# An antibody Fv against a putative HNH endonuclease

This site on a putative HNH endonuclease posed a problem of mixed chemistry. Its loops placed acidic side chains among aromatic and aliphatic ones, so a binder had to cover nonpolar surface while leaving the charges with water or a partner. All structures and outcomes described here were model predictions, not experimental results.

Target: MKKHTKIYMQHFDYCLDDVILCEYCNAVAVDIHHIEPRGMGGSKTKDFIANLVALCRSCHIKAEQNKEFNKKVKEIHLKNI

Starting Fv: VH: QVQLVQSGAEVKKPGSSVKVSCKASGGNVVRYIISWVRQAPGQGLEWMGWILLFDGKTNYAQKFQGRVIITADESSNTAYMELNSLKSEDTAVYYCAKLNAEKERIRGKNKFVFDFIWGQGTMVTVSS VL: DIVLTQTPLSLPVSLGDQASISCRSSQSLLHDNGKNKLHWYLQKPGQSPKLLIYKASNRLSGVPDRFSGSGSGTDFTLKISRVEAEDLGVYFCSQRGKGLVLTFGAGTKLELK

Predicted structure:
């Protein structure tokens, strides 16, 4: 399991065998999205809970392609942490 | 919040099939884990299976394997449960339920807790 | 795979009594981080089940503190310190396991004598 996924699951009290649900729409999440993207080489300085949000595939794609949606995702996530 | 609305009560003969619908009043049903659970009169709850259509995944309880088919349709935002080869023992209320993660504040920290959003139930009576 | 056995199946009480309901699992429900993935629901007549206690001992927001859950591994207990009329109904223990398989106990009907 990736370090940032473990950080996320520990913060929200997920068990390791739990399904993770999208914070935006409560669909099944596919990945832990970095709100501020990591640079080339995947810098771990961006692996902190305020920057890590579980998203479903469609929300993840939209957040990567649309800065306004990514900002909305960040606002929702900050209310959850 | 998403609401789940199920089709109406049905009376069936042994050996026939029933297909119960579960329409979501929002969201996207194909991206949810939708479980089907039944309750015979005066009895407990019995899980039948779940679907996650977006990933092409289903899981059926061993008791119902081969008799139950759970599907979902994105265009109508509706999940379905079909139970074949009905017997009188299949007389029950059938529920659909959506798995949800709810925020709960525990000792000053926000955590996620799993719960369900339930449909209203569909009575299926199997009698000769 | 996992069987949850509740006792008793019927629990007649007077209002104000203490009530105690047992749930035994055929396999340990103790998972990573030391949490027991056992949950308690109340179903009132004509209603869907409502979550009361999650992970063995945690009350959901809005659940009165007269409800308490305890136990670990295979043996779990739900207690109501003083039964009120609104507490009547059927109590289920439940778990969600590997492959998101749901298991429910047979239920305990809390009813007036």
């Amino acid at each position: 399991m990736k370090k940032h996924t473990k950080i996320y699951m520990q913060h929200f009290d997920y068990c390791l065998d739990d399904v993770i649900l999208c914070e935006y729409c409560n669909a099944v999440a596919v990945d832990i999205h970095h709100i501020e993207p990591r640079g080339m080489g995947g810098s771990k300085t961006k692996d902190f809970i305020a920057n890590l949000v579980a998203l479903c595939r469609s929300c993840h794609i939209k957040a990567e392609q649309n800065k306004e949606f990514n900002k909305k995702v960040k606002e929702i996530h900050l209310k959850n942490i | 919040q998403v609401q789940l609305v199920q089709s109406g009560a049905e009376v069936k003969k042994p050996g026939s099939s029933v297909k119960v619908s579960c329409k979501a009043s929002g969201g996207n049903v194909v991206r949810y884990i939708i479980s089907w659970v039944r309750q015979a009169p005066g009895q407990g709850l019995e899980w039948m299976g779940w679907i996650l259509l977006f990933d092409g995944k289903t899981n059926y309880a061993q008791k119902f394997q081969g008799r139950v088919i759970i599907t979902a349709d994105e265009s109508s935002n509706t999940a379905y449960m079909e139970l074949n080869s009905l017997k009188s023992e299949d007389t029950a209320v059938y529920y659909c339920a959506k798995l949800n993660a709810e925020k709960e504040r525990i000792r000053g920290k926000n955590k996620f807790v799993f719960d369900f959003i339930w449909g209203q139930g569909t009575m299926v009576t199997v009698s000769s | 795979d996992i069987v949850l056995t509740q006792t008793p199946l019927s629990l007649p009480v007077s209002l104000g009594d203490q009530a105690s309901i047992s749930c035994r699992s055929s396999q340990s429900l103790l998972h990573d981080n030391g949490k027991n993935k056992l949950h308690w629901y109340l179903q009132k007549p004509g209603q869907s089940p409502k979550l009361l206690i999650y992970k063995a001992s945690n009350r959901l927001s809005g659940v009165p503190d007269r409800f308490s859950g305890s136990g670990s591994g295979t043996d779990f207990t739900l207690k109501i310190s003083r039964v009120e009329a609104e507490d009547l109904g059927v109590y289920f223990c439940s778990q969600r396991g590997k492959g998101l398989v749901l298991t429910f106990g047979a239920g305990t009907k809390l009813e007036l004598k």

Binder residues carry HC or LC for the heavy or light chain, and unprefixed residues are the target's. Numbering is sequential along each chain. Each mutant was compared with its parent, the best design at that point.

## HC Y32F

HC Tyr32, in CDR-H1, lay against Asn26 and Ala27. The Y32F form was predicted to grip the target about as tightly, and the parent stayed. The ring still met Ala27, suggesting that the hydroxyl contributed little.

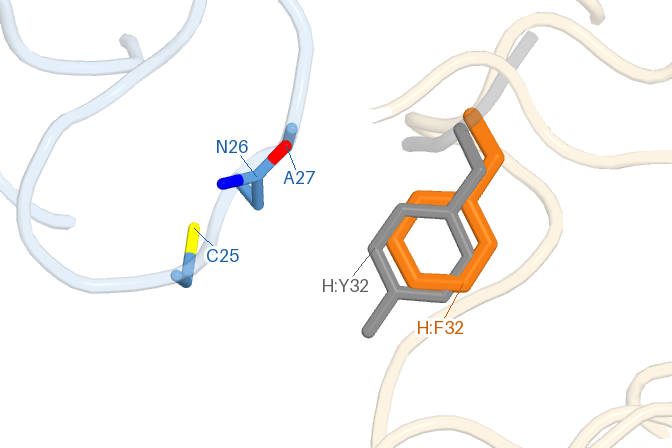
HC Y32F beside Cys25, Asn26 and Ala27, with the old side chain gray, the new one orange and target residues blue. Here and below, any dashes link polar atoms that lie close in one sampled model; the text counts only contacts that most of the models share.

## HC F54D, K98Q, L99V and LC D32M

HC Phe54 rested on Arg57 and LC Asp32 on Leu16. HC Lys98 grazed Asn26, and HC Leu99 grazed Val19, Leu21 and Asn26. The prediction classed this mutant as strongly affinity-reducing. It could not be placed reliably on the target, so no contact or single substitution could be blamed.

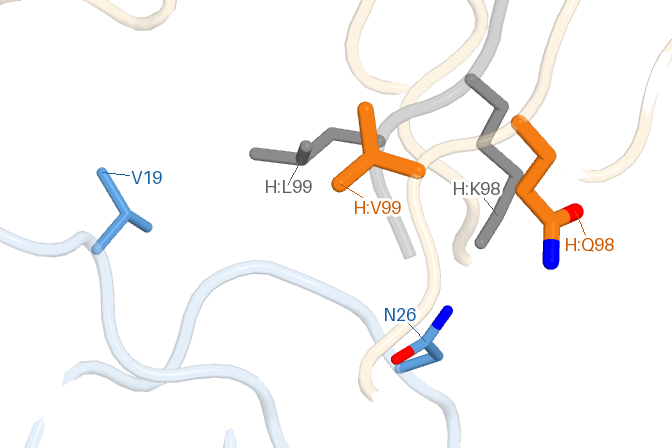
HC L99V and K98Q with Val19 and Asn26.

## LC V101T

LC Val101, in CDR-L3, had no lasting contact with the target. Relative to the parent, V101T seemed to leave modelled complex formation unaffected, and it was not kept. Threonine made no lasting contact either, which probably explained the indifference.

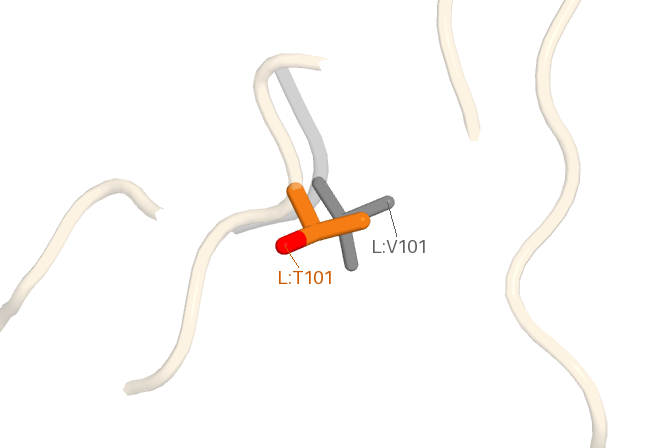
LC V101T, with no target residue near enough to draw.

## HC N110V, F112I and LC K35R, K37V

In CDR-H3, HC Asn110 hydrogen-bonded to the Lys79 and Asn80 backbone, while HC Phe112 touched Phe12, Tyr14, Glu23 and Asn80. LC Lys35 brushed Asp13, and LC Lys37 paired with Asp17 and Asp18. Taken together, the substitutions appeared to disfavor predicted binding.

LC Arg35 gained a salt bridge to Asp13, but the valines gave up those hydrogen bonds and ion pairs, and HC Ile112 reached only Phe12 and Tyr14. Any of these losses could have mattered.

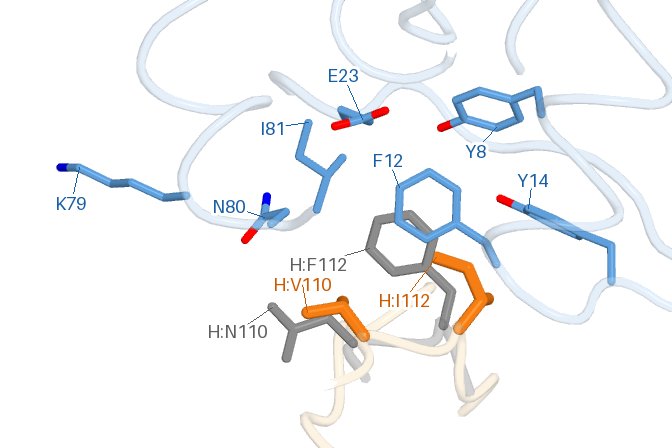
HC F112I and N110V with Phe12, Tyr14, Glu23, Lys79 and Asn80.

## HC F54S, N100R, F114E and LC K35Q

HC Phe54 met Arg57, HC Asn100 met Asn26, and LC Lys35 skimmed Asp13. HC Phe114 covered Tyr14, Asp18, Val19 and Leu21. This form was predicted to hold the target about as tightly, and the parent stood.

HC Ser54 lost Arg57, HC Arg100 made only glancing contacts, and HC Glu114 sat near the like charge of Asp18. New hydrogen bonds, including LC Gln35 to Asp13, may have compensated.

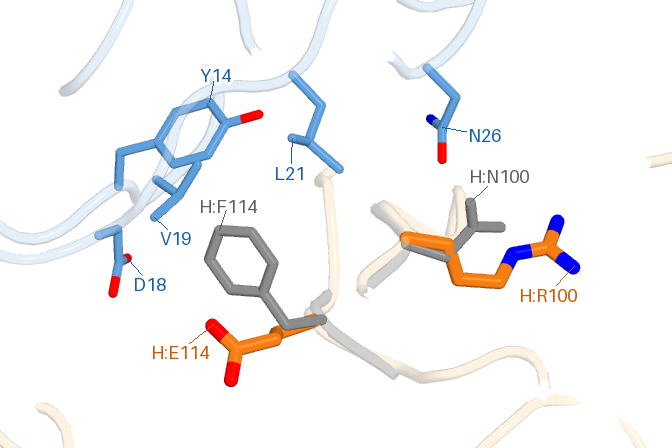
HC F114E and N100R with Tyr14, Asp18, Val19, Leu21 and Asn26.

## HC K103L

HC Lys103, in CDR-H3, hydrogen-bonded to the Lys79 backbone and leaned on Asn80. The mutant was computed to be affinity-enhancing and became the parent. Leucine kept the Asn80 contact without the hydrogen bond, while LC Lys35 gained a salt bridge to Asp13. A compact nonpolar side chain may have cost less to desolvate here than lysine.

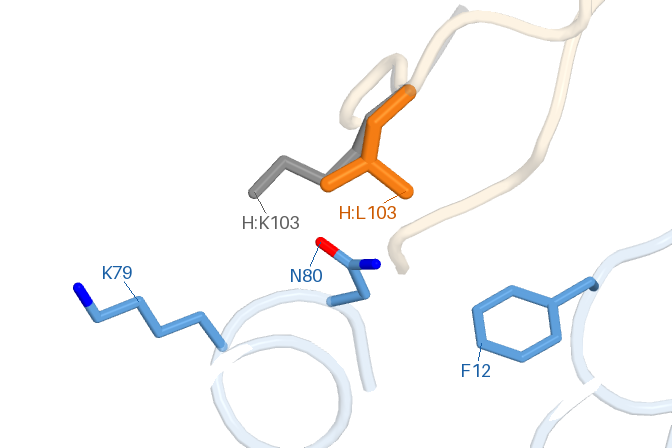
HC K103L with Phe12, Lys79 and Asn80.

## HC R31E

HC Arg31, in CDR-H1, made a main-chain hydrogen bond with Val28. Relative to the parent, R31E seemed to favor complex formation in the model, and it was carried forward. Glutamate preserved that bond, settled against Cys56 and hydrogen-bonded to both backbone and side chain of Ser58. The likely reason was that a carboxylate could accept hydrogen bonds there, as the arginine side chain could not.

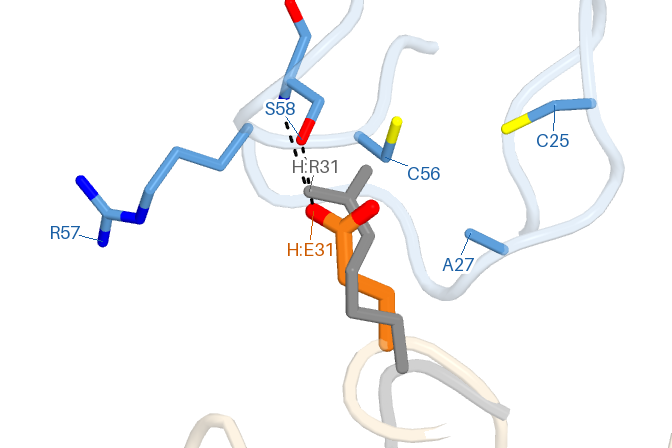
HC R31E with Cys56, Arg57 and Ser58.

## HC F112L

HC Phe112 lay against Phe12, Tyr14 and Glu23 and shared a main-chain hydrogen bond with Phe12. Taken on its own, F112L appeared to disfavor predicted binding severely. Leucine still touched both aromatics but lost Glu23 and the hydrogen bond. A flat ring may have been needed to seat this part of the loop.

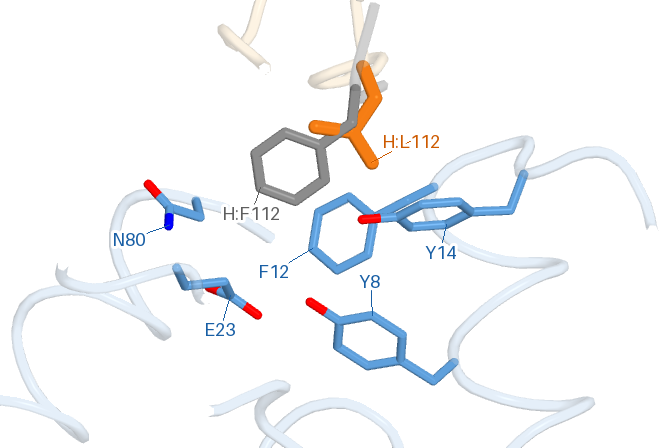
HC F112L with Tyr8, Phe12, Tyr14 and Glu23.

## LC D32N

In this parent, LC Asp32 of CDR-L1 touched Leu16 and hydrogen-bonded to its backbone. The D32N form was predicted to grip less tightly. Asparagine lost the bond and scarcely reached Leu16, although that alone did not establish the cause.

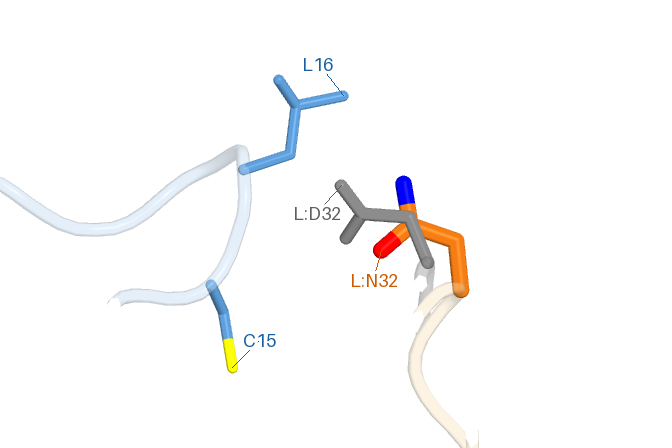
LC D32N with Cys15 and Leu16.

## HC Y32L, N110V, F112V and LC D32T

HC Tyr32 touched Ala27, and HC Phe112 met Phe12, Tyr14 and Glu23. HC Asn110 and LC Asp32 bonded to the backbones of Asn80 and Leu16, respectively. The prediction put this mutant down as strongly affinity-reducing.

HC Leu32 kept Ala27, but both of those bonds vanished. HC Val112 retained its main-chain bond to Phe12 while packing only against Tyr14. Losing the ring plausibly contributed, though its share was not isolated.

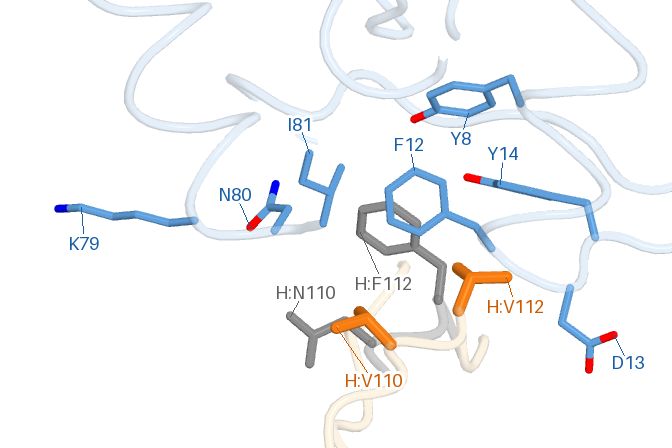
HC F112V and N110V with Phe12, Tyr14, Asn80 and Ile81.

## HC Y32W, L103Y and LC K35R, K55W

HC Tyr32 sat on Ala27, and HC Leu103 on Phe12 and Asn80. LC Lys35 and LC Lys55 both formed salt bridges with Asp13. Relative to the parent, the set seemed to disfavor modelled complex formation greatly.

LC Arg35 kept its bridge, but LC Trp55 lost hold of the target, HC Tyr103 left Phe12, and HC Phe112 lost its main-chain bond. The bulkier rings may together have disturbed the fit around Phe12 and Asp13.

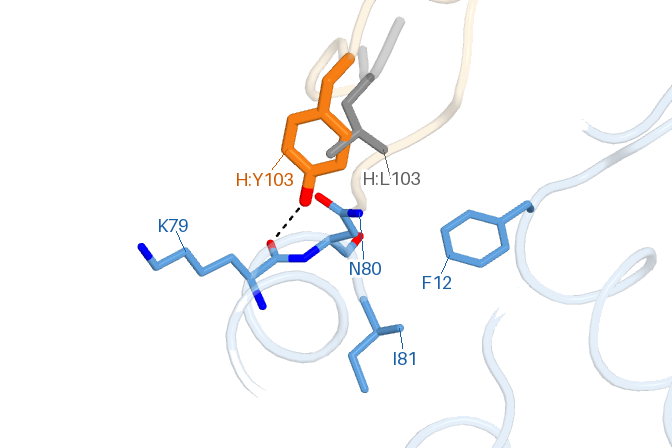
HC L103Y with Phe12, Lys79, Asn80 and Ile81.

## LC D32S

LC Asp32 held Leu16 through packing and a bond to its backbone. By itself, D32S appeared binding-neutral in the prediction and was not adopted. Serine gave up these contacts much as asparagine had, so the contacts did not explain why the two fared differently.

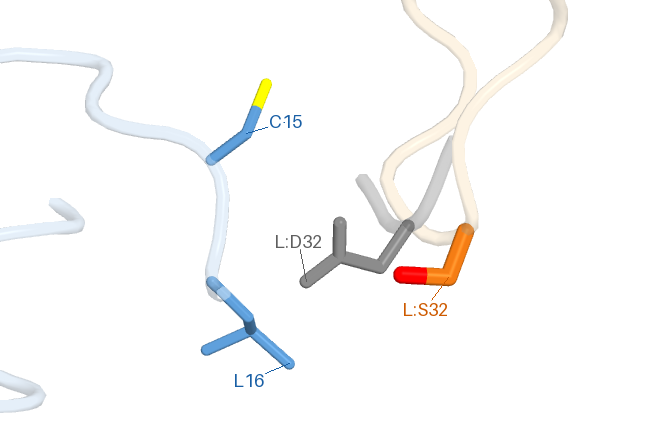
LC D32S with Cys15 and Leu16.

## HC N110E

HC Asn110 rested on Asn80 and hydrogen-bonded to its backbone. The N110E form was predicted to grip far less tightly. Glutamate instead bonded to His11 and touched Phe12 and Ile81. Longer, charged and lacking an amide donor, it probably could not reproduce the link to Asn80.

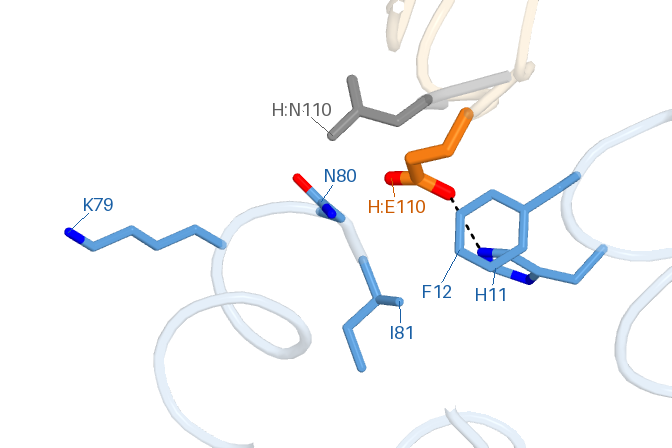
HC N110E with His11, Phe12, Asn80 and Ile81.

## HC F114W

HC Phe114, in CDR-H3, spanned Tyr14, Asp18, Val19 and Leu21. This mutant was computed to be affinity-reducing. Tryptophan added a hydrogen bond to the Val19 backbone but lost Leu21, and HC Leu103 came away from Phe12. The indole may have been too large for the patch.

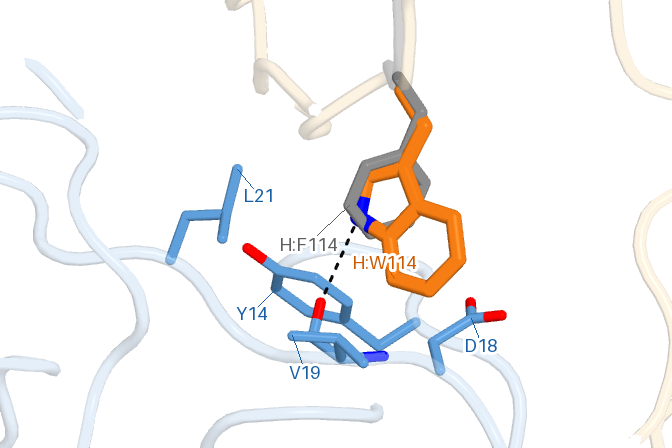
HC F114W with Tyr14, Asp18, Val19 and Leu21.

## HC F112Y

The HC Phe112 ring contacted Phe12, Tyr14 and Glu23. Against the parent, F112Y seemed to leave predicted complex formation about unchanged, and it was not retained. Tyrosine lost Glu23 but kept both aromatic contacts and the main-chain bond, and added a hydrogen bond to Asn80. This suggested that the ring mattered more than touching Glu23.

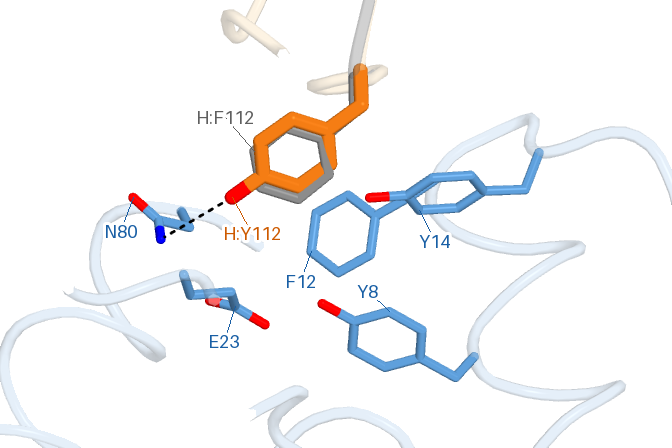
HC F112Y with Phe12, Tyr14, Glu23 and Asn80.

## HC Y32F, E102T, K111R and F114L

HC Tyr32 touched Ala27, HC Glu102 had no regular partner on the target, and HC Lys111 lay against Asp13. HC Phe114 covered Tyr14, Asp18, Val19 and Leu21. As a group, the substitutions appeared to favor predicted binding, and this mutant became the parent.

HC Phe32 and HC Arg111 kept the old contacts, and HC Thr102 stayed free. HC Leu114 ceded Val19 to HC Leu99, while HC Lys98 engaged Asn26 more fully. Repacking may have helped, as may removing a negative charge from a binder facing an acidic site, but no substitution could be credited alone.

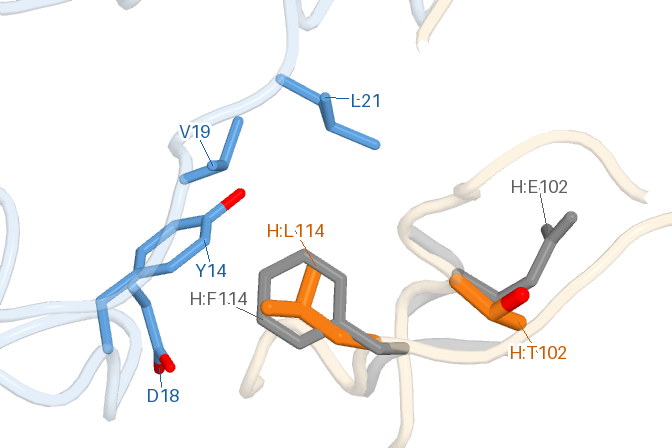
HC F114L and E102T with Tyr14, Asp18, Val19 and Leu21.

## LC N33G

LC Asn33, in CDR-L1, only brushed Cys15. The N33G form was predicted to grip about as tightly, and the parent remained. Glycine made no persistent contact, suggesting that the side chain had added little.

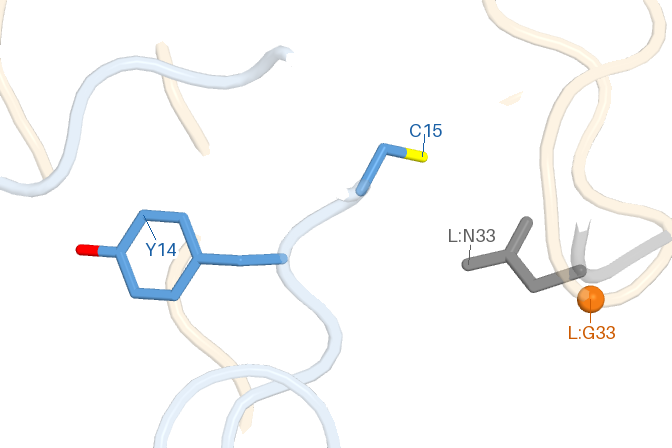
LC N33G with Tyr14 and Cys15.

## The final design and what the target wants

The best design carried HC R31E, Y32F, E102T, K103L, K111R and F114L. It was predicted to bind far better than the start, with a confidently modelled interface.

Final Fv: VH: QVQLVQSGAEVKKPGSSVKVSCKASGGNVVEFIISWVRQAPGQGLEWMGWILLFDGKTNYAQKFQGRVIITADESSNTAYMELNSLKSEDTAVYYCAKLNATLERIRGKNRFVLDFIWGQGTMVTVSS VL: DIVLTQTPLSLPVSLGDQASISCRSSQSLLHDNGKNKLHWYLQKPGQSPKLLIYKASNRLSGVPDRFSGSGSGTDFTLKISRVEAEDLGVYFCSQRGKGLVLTFGAGTKLELK

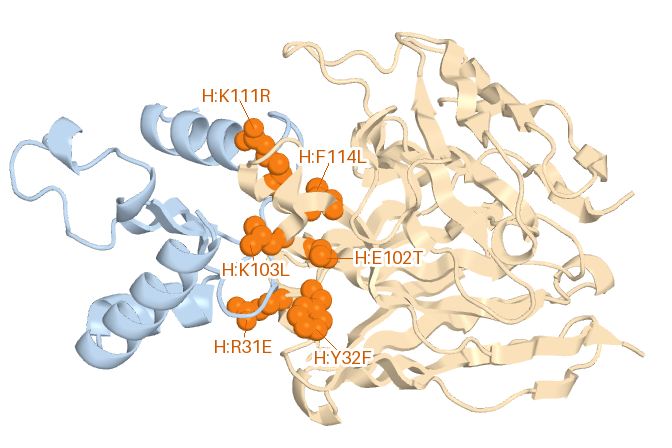
The final complex, with the target pale blue, the binder pale orange and side chains that differ from the start as orange spheres.

The predictions favored an interface built on CDR-H3, with an aromatic ring at HC 112 against Phe12 and Tyr14, asparagine at HC 110 for the Asn80 backbone, and leucine at HC 103. In CDR-H1 they favored glutamate at HC 31, reaching Ser58. Leucine or phenylalanine served at HC 114. Lysines at LC 35, 37 and 55 answered Asp13, Asp17 and Asp18, although none was tested alone.

The predictions argued against an aliphatic residue at HC 112, glutamate at HC 110, tryptophan at HC 114 and asparagine at LC 32. Less certainly, they also disfavored nonpolar replacements for the lysines facing the acidic loop.